User: The target is a DUF4176 domain-containing protein from Streptococcus.

Target sequence: MSETLLPMGTVVKLKDQTELIIIGRGSLVEQNQELVYFEYTSVLVPTGYQQADQLYFFNNSDIREVVFMGYKNDAEIEFESNFYQLVKKAGFKKGVTEL

Starting nanobody, numbered sequentially: DVQLQESGGGSVQAGGSLTLSCTASGLIDDGYVMGWYRQAPGKERELIATILYSGKAFYKDSVQGRFIITRDNTGDNTKSTVTLQMNRLKPEDTAVYYCNTFRSSRLAGTWGQGTRVTVSS

Here is the predicted structure of the unmutated complex.
Amino acid sequence: MSETLLPMGTVVKLKDQTELIIIGRGSLVEQNQELVYFEYTSVLVPTGYQQADQLYFFNNSDIREVVFMGYKNDAEIEFESNFYQLVKKAGFKKGVTEL
Amino acid sequence: DVQLQESGGGSVQAGGSLTLSCTASGLIDDGYVMGWYRQAPGKERELIATILYSGKAFYKDSVQGRFIITRDNTGDNTKSTVTLQMNRLKPEDTAVYYCNTFRSSRLAGTWGQGTRVTVSS
């Protein structure tokens, strides 16, 4: 659906009011005995990362608001421009956030 | 860069079994996910099985229960061998089978030439 990928360090507020900072893109996650991808890997603002069970995975469709747009350099622009093509070729389904 | 070589394809009658092998060489660490794909004539390539470095495996519904993916990693992170045991083969399984590798944070891989499997009725 959307082909817009947000950059690293972007802060979003999800539809459930959770405030997250993006620290990764394209993580593979086990969901319902299936390996799926999520557009974003994130951590809570302000507490951040301490261990793997504190990671939050979400997609563009989960975002209510972009609070702060992250850093874009040439490498980030190139990554964003190729992301959805690579995901399609890899063949993983997009995950769905669980409430 | 990772290099891939598939082998083990051939012809078999329906109900039979085949074992495919994929050797991935290059700088392969525990972040790489390995997968098997197939492409039937006139169809798009589809992902049918994946395996994590830990050995945890995931399957497409069409092969669940019939195919078994396993992985044997070398201790020096330069080679991984992935095996696809295909049991109770059906004519619908006729395809060229490909393996590929991906890091979980990069969904990028290199395709080999594949190995052909033909299942006759």
């Amino acid at each position: 659906m959307s082909e817009t990928l947000l950059p690293m360090g972007t802060v979003v507020k999800l539809k459930d009011q959770t405030e997250l900072i993006i620290i990764g893109r394209g993580s593979l996650v086990e969901q319902n005995q299936e390996l799926v991808y999520f557009e974003y890997t994130s951590v809570l603002v302000p507490t951040g990362y301490q261990q793997a069970d504190q990671l939050y995975f979400f997609n563009n469709s989960d975002i209510r608001e972009v609070v702060f747009m992250g850093y874009k350099n040439d490498a980030e622009i190139e990554f964003e421009s190729n992301f959805y093509q690579l995901v399609k070729k890899a063949g993983f389904k997009k995950g769905v956030t669980e409430l | 860069d990772v290099q891939l070589q598939e082998s083990g394809g051939g012809s078999v009658q329906a109900g039979g079994s085949l074992t495919l092998s994929c050797t991935a060489s290059g700088l392969i660490d525990d972040g790489y996910v390995m997968g098997w794909y197939r492409q039937a004539p006139g169809k798009e390539r589809e992902l049918i099985a994946t395996i994590l470095y830990s050995g945890k495996a995931f399957y497409k519904d069409s092969v669940q229960g019939r195919f078994i993916i396993t992985r044997d990693n070398t201790g020096d992170n330069t080679k991984s061998t992935v095996t696809l045991q295909m049991n109770r083969l059906k004519p619908e399984d006729t395809a060229v089978y490909y393996c590929n590798t991906f890091r979980s944070s990069r969904l990028a891989g290199t395709w080999g030439q594949g190995t052909r499997v033909t299942v006759s009725s």

Every structure and outcome here is a computed prediction, and none is confirmed by experiment.

In the model, does S104L tighten or loosen the complex?

Expert: It tightens the modelled complex. The nanobody's S104, in CDR3, only grazes target G26. Leucine rests against G26 and reaches F83 and V87 on a target helix, so the gain probably comes from covering a hydrophobic patch that serine leaves open. The nanobody's L52, F102 and L107 also pick up target L35, L86 and F79, respectively. This mutant becomes the parent.

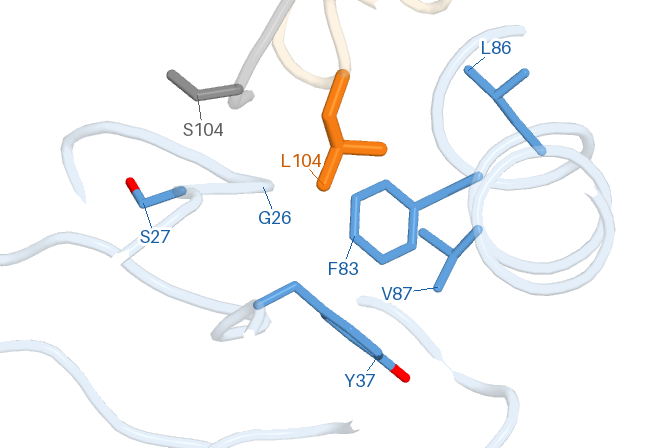
S104L near target G26, F83 and V87, with the old binder laid onto the new pose, the old side chain gray, the new one orange and target residues blue. The close-ups each come from a single predicted structure, whose polar contacts are dashed; the text follows the consensus of the predictions, so the two can differ.

User: Should L107G be considered a downgrade from the parent?

Expert: Yes, a predicted downgrade. L107, also in CDR3, lies against the target's helical F79, F83 and L86. Glycine has no side chain and keeps only a faint contact with L86. In this parent, the leucine appears to supply useful nonpolar contact, and it stays.

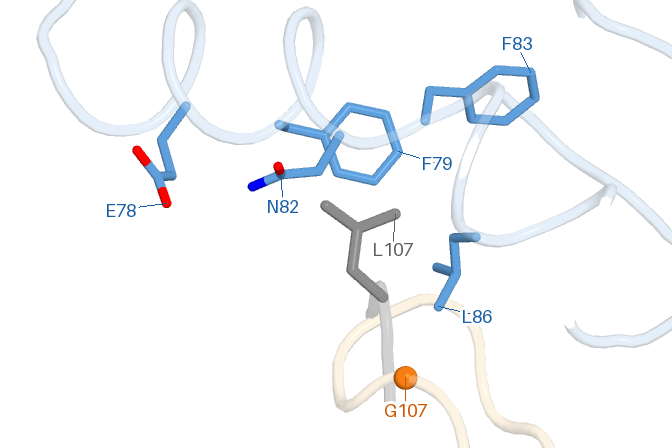
L107G beside target F79, F83 and L86.

User: Is V33G expected to be an improvement or a regression in binding?

Expert: A predicted regression. V33, in CDR1, sits against L28 on a target strand. With glycine there, the model cannot place the nanobody reliably, so no new contacts can be described. Losing the valine may leave a gap beside L28 or make the loop too flexible.

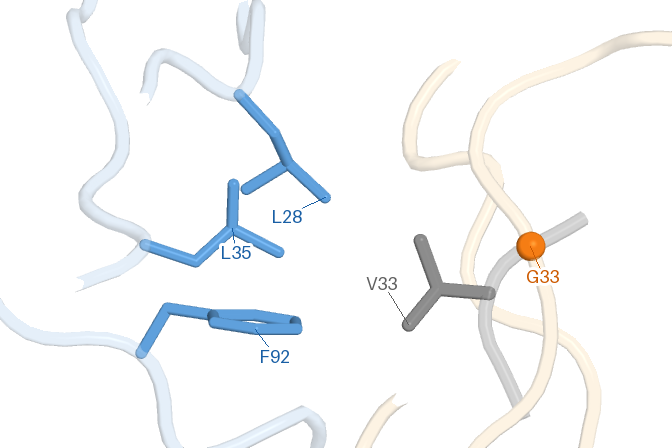
V33G with target L28, L35 and F92.

User: Does V33F/F58W/L104F/S105F tighten or loosen the modelled complex?

Expert: It loosens it greatly, and the predicted binding position becomes uncertain. In the parent, V33 meets target L28, CDR2's F58 lies along target E30, Q33, E34 and L35, and L104 covers its hydrophobic patch. S105 in CDR3 just brushes target R25, G26 and F79. Every replacement is a larger aromatic residue, so crowding is plausible, but no single change can be blamed.

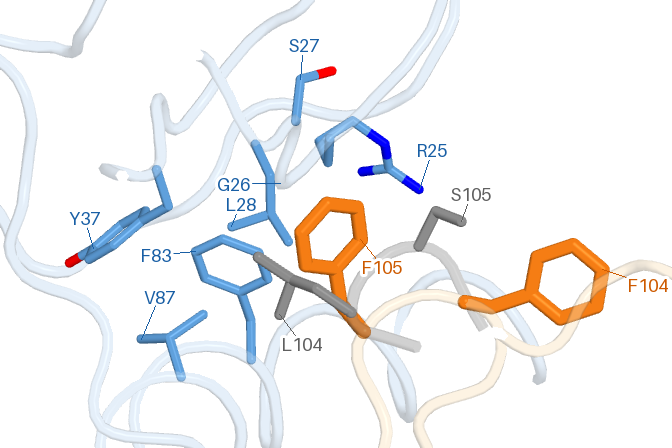
The S105F and L104F changes near target R25, G26, F83 and V87.

User: Would L52S/F102W/L104E/L107Y count as a downgrade?

Expert: Yes, a large predicted downgrade, with no trustworthy pose. The mutant shortens CDR2's L52, which touches target L35, and enlarges CDR3's F102, which nestles among target L28, L86, A90 and F92. It also puts a charge at 104 and a bulkier side chain at 107, both facing nonpolar surface. Any of these could contribute.

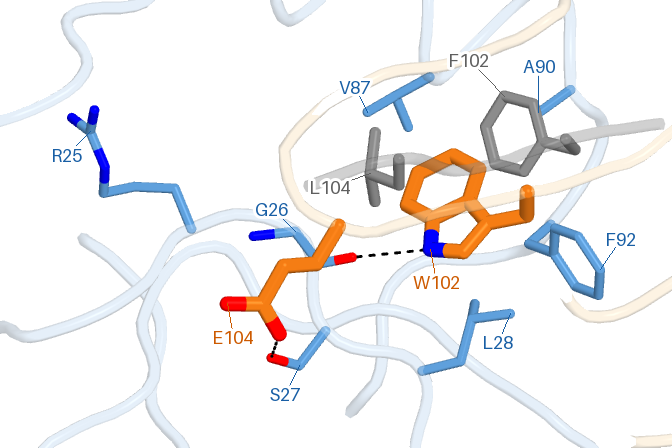
The F102W and L104E changes near target L28, V87, A90 and F92.

User: For predicted binding, is F58V an improvement or a regression?

Expert: A regression in the model. The phenylalanine ring spans target E30, Q33, E34 and L35, whereas valine reaches only E34. The nanobody's K56 settles more closely against E30, but that does not make up the difference. A broad side chain seems useful here, since even polar target residues offer carbon atoms for a ring to lie against.

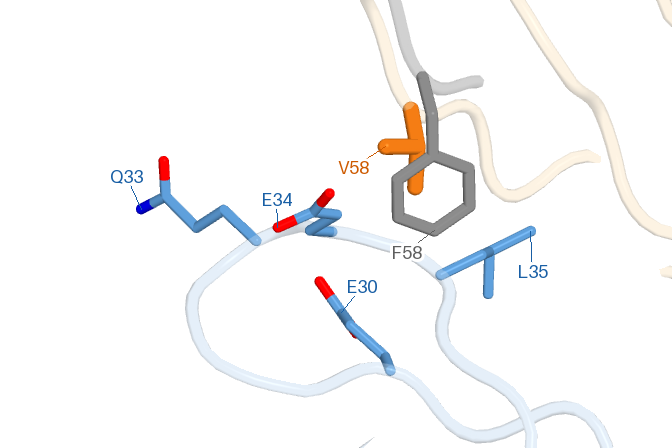
F58V alongside target E30, Q33, E34 and L35.

User: What about L104Y: is the computed complex tighter or looser?

Expert: The computed complex is looser. Tyrosine gives up leucine's contacts with target G26, F83 and V87, and its backbone instead hydrogen-bonds to the backbone of target L28. The neighbours shift too: L107 trades target F79 and F83 for L28 and V87, and F102 loses target L86. The larger ring probably fits poorly in leucine's space, displacing CDR3 at a cost the new bond does not repay.

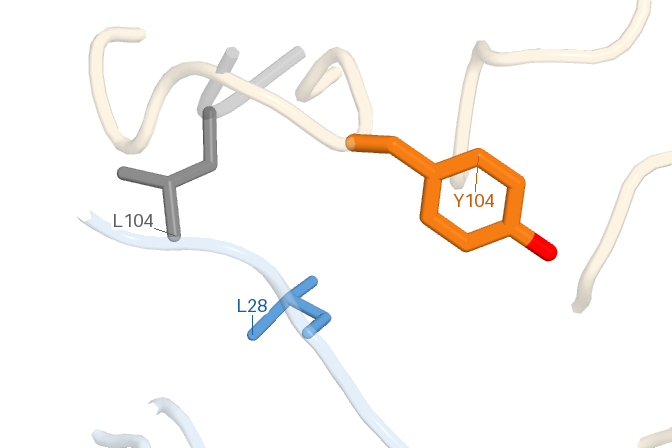
L104Y and target L28, with the old binder laid onto the new pose.

User: Is V33I/F58L/L104M/L107S a downgrade from the parent?

Expert: Yes, a severe one in the prediction, which no longer settles on a convincing arrangement. The changes at 33, 58 and 104 stay hydrophobic but alter the shapes facing target L28, E30 to L35, and F83 and V87. Serine at 107 removes most of the side chain that meets target F79, F83 and L86. Several imperfect fits may add up, though their effects cannot be separated.

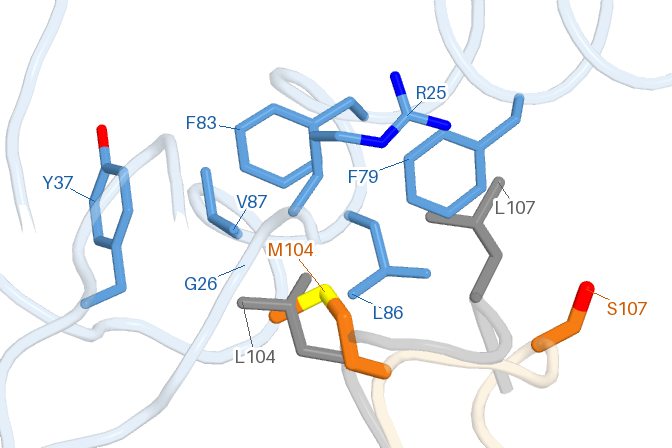
The L104M and L107S changes near target F79, F83, L86 and V87.

User: Does K56N improve predicted binding or set it back?

Expert: Neither; it is predicted to perform on par. K56, in CDR2, forms a salt bridge with target E30, while the shorter, neutral asparagine hardly reaches it. The bridge apparently adds little, perhaps because water competes for both charges. The parent keeps K56.

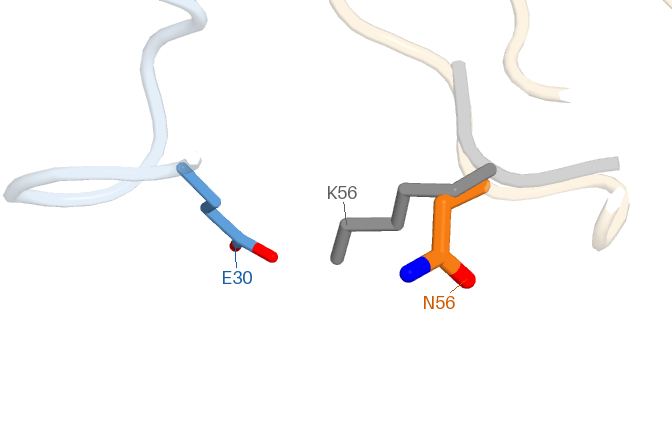
K56N next to target E30.

User: In the model, does L107R tighten or loosen the complex?

Expert: It loosens the modelled complex sharply, leaving no dependable pose. Leucine's partners are target F79, F83 and L86, all hydrophobic. Arginine brings a long, charged side chain to that surface, which is probably harder to accommodate than the empty space left by glycine.

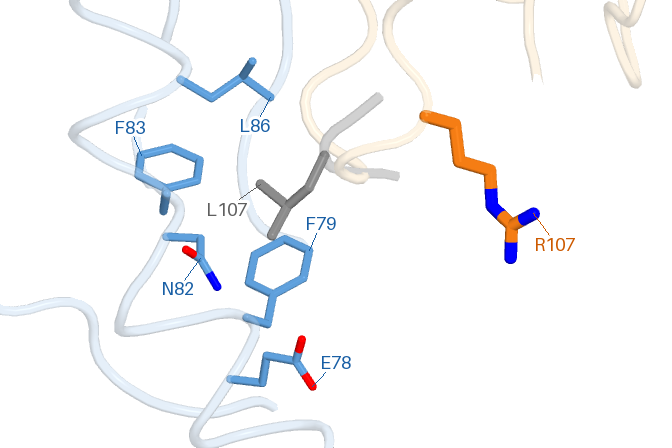
L107R near target F79, F83 and L86, with the mutant laid onto the parent's pose.

User: Should V33Y/T50I/L104N/S105K be considered a downgrade?

Expert: Yes, a large predicted downgrade, and the nanobody's placement is again unresolved. The mutant adds bulk opposite target L28 and alters CDR2's T50, which touches target F92. It also makes 104 polar and puts a positive charge at 105, near target R25. Crowding, lost hydrophobic contact and repulsion are all possible causes.

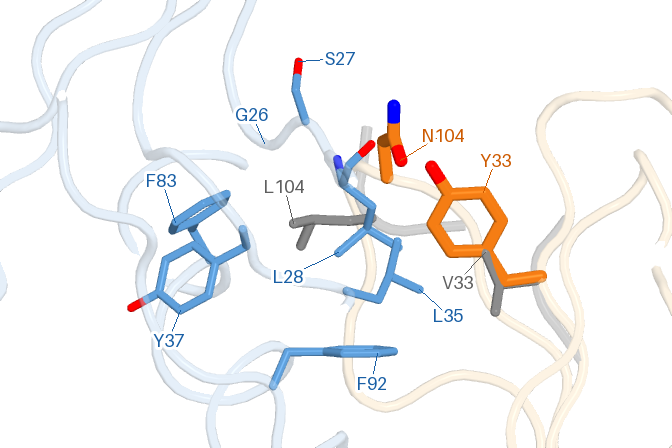
The L104N and V33Y changes near target G26, L28 and F83, with the mutant laid onto the parent's pose.

User: Is A108E a predicted improvement or a regression?

Expert: A large predicted improvement. Alanine and glutamate at this CDR3 position both merely skim target L86, and the glutamate shows no salt bridge. The nanobody's framework W111 does gain contact with L86, which may reflect a better-seated loop, but the contacts do not explain a gain this large. This mutant is the new parent.

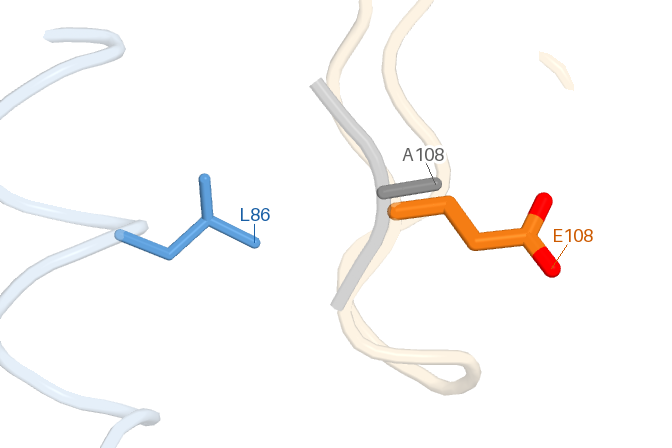
A108E beside target L86.

User: Does G109F make the modelled complex tighter or looser?

Expert: It makes the modelled complex looser. G109, in CDR3, has only a glancing contact with target L86. Phenylalanine lies against L86, K89 and A90, but W111 loses L86 and L107 loses a contact with target N82. The ring may displace its neighbours, or the loop may need glycine's backbone freedom. G109 stays.

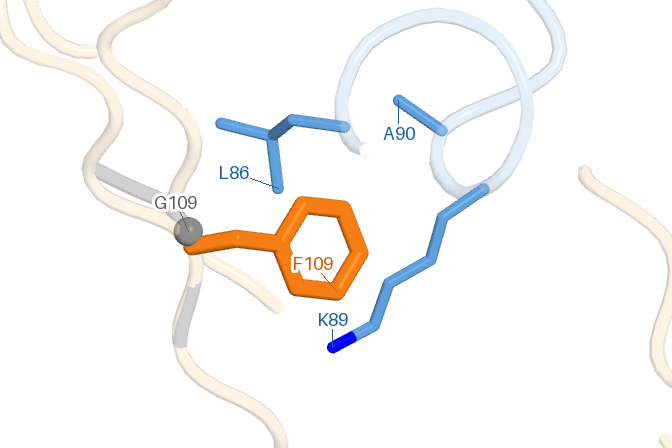
G109F with target L86, K89 and A90.

User: Is K56R/F102L/R103S/L107G a downgrade from the parent?

Expert: No, a predicted upgrade, and all four changes carry forward. R56 keeps the salt bridge to target E30. L102 retains target L86, A90 and F92 but lets go of L28. S103 lightly touches target L86, where arginine has no lasting contact, and G107 gives up leucine's close fit along the helix. Meanwhile L104 moves from target Y37 and F83 toward L28 and L86, and T50 gains target L35.

The smaller CDR3 side chains may let the loop settle differently, but no one change can take the credit. L107G is unfavorable alone in an earlier parent, so either its effect depends on its neighbours or the other changes outweigh it.

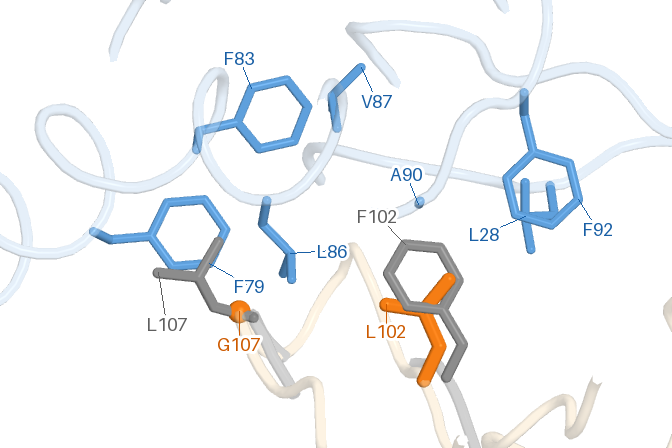
The F102L and L107G changes near target L28, F79, L86, A90 and F92.

User: In predicted binding, is R56N an improvement or a regression?

Expert: Neither; the prediction is about level. Arginine's salt bridge with target E30 gives way to a marginal contact from asparagine. This echoes K56N and again suggests that the charge pair is dispensable. The parent keeps R56.

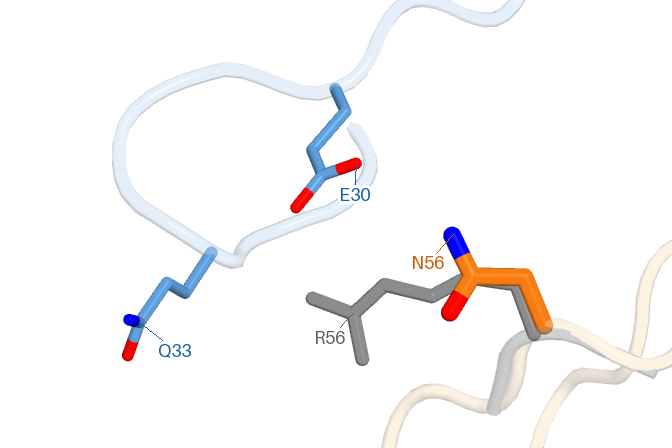
R56N near target E30 and Q33.

User: Does L104Y/G107I/E108F/G109T tighten or loosen the computed complex?

Expert: It loosens it substantially, and the model finds no credible pose. The mutant replaces the leucine lying against target G26, L28, L86 and V87, and enlarges three residues that only skim target L86. L104Y is unfavorable alone in an earlier parent, and losing E108 and both glycines may further disturb the loop, but each change's share is unknown.

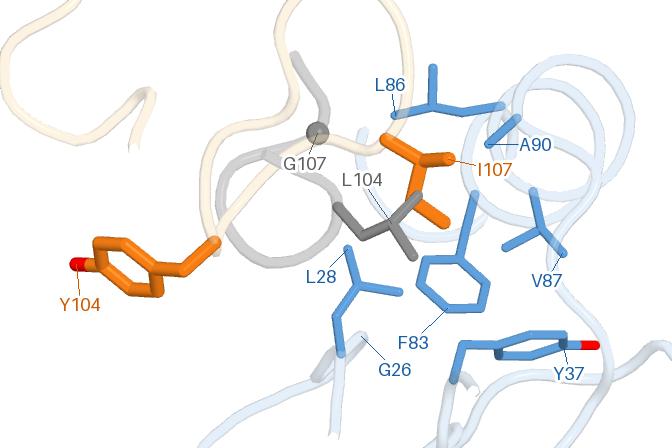
The L104Y and G107I changes near target L28, F83, L86 and V87, with the mutant laid onto the parent's pose.

User: Which design comes out best overall?

Expert: The one carrying K56R/F102L/R103S/S104L/L107G/A108E. It is predicted to bind far better than the start, and its interface is modelled with confidence.

Its sequence is: DVQLQESGGGSVQAGGSLTLSCTASGLIDDGYVMGWYRQAPGKERELIATILYSGRAFYKDSVQGRFIITRDNTGDNTKSTVTLQMNRLKPEDTAVYYCNTLSLSRGEGTWGQGTRVTVSS

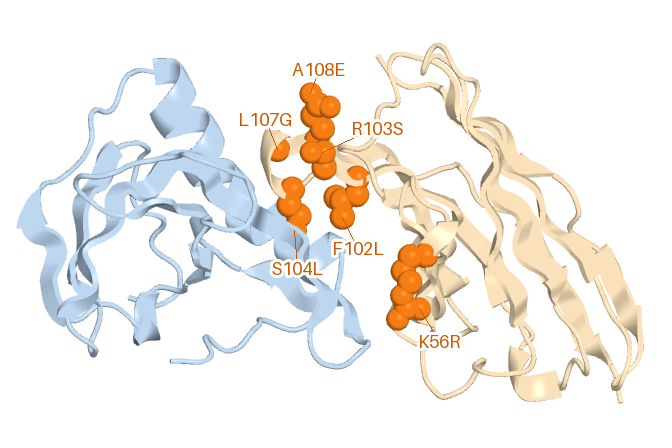
The whole final complex, with the target pale blue, the binder pale orange and the side chains that differ from the start as orange spheres.

User: What does this target want from a binder?

Expert: The predictions favor well-fitted hydrophobic contact with the target's helical L86, V87 and A90, the nearby F92, and the strand residues G26, L28 and L35. Leucine is the best residue tried at binder position 104, with L102 beside it and valine at 33 against target L28. Position 58 favors a broad ring over a short side chain. Glutamate is strongly favored over alanine at 108, for unclear reasons, and glycine over phenylalanine at 109.

The nanobody's framework contributes as well, though these positions go untested: its Y37 hydrogen-bonds to the backbone of target A90, L47 meets target F92, and W111 rests against target L86 and K89.

Position 56 accepts lysine, arginine or asparagine, while 107 can be leucine or, with the accompanying changes, glycine. The predictions argue against arginine at 107, tyrosine at 104, and trimming 33 to glycine or 58 to valine. Every combination that replaces L104 also fares far worse, although other changes accompany it each time.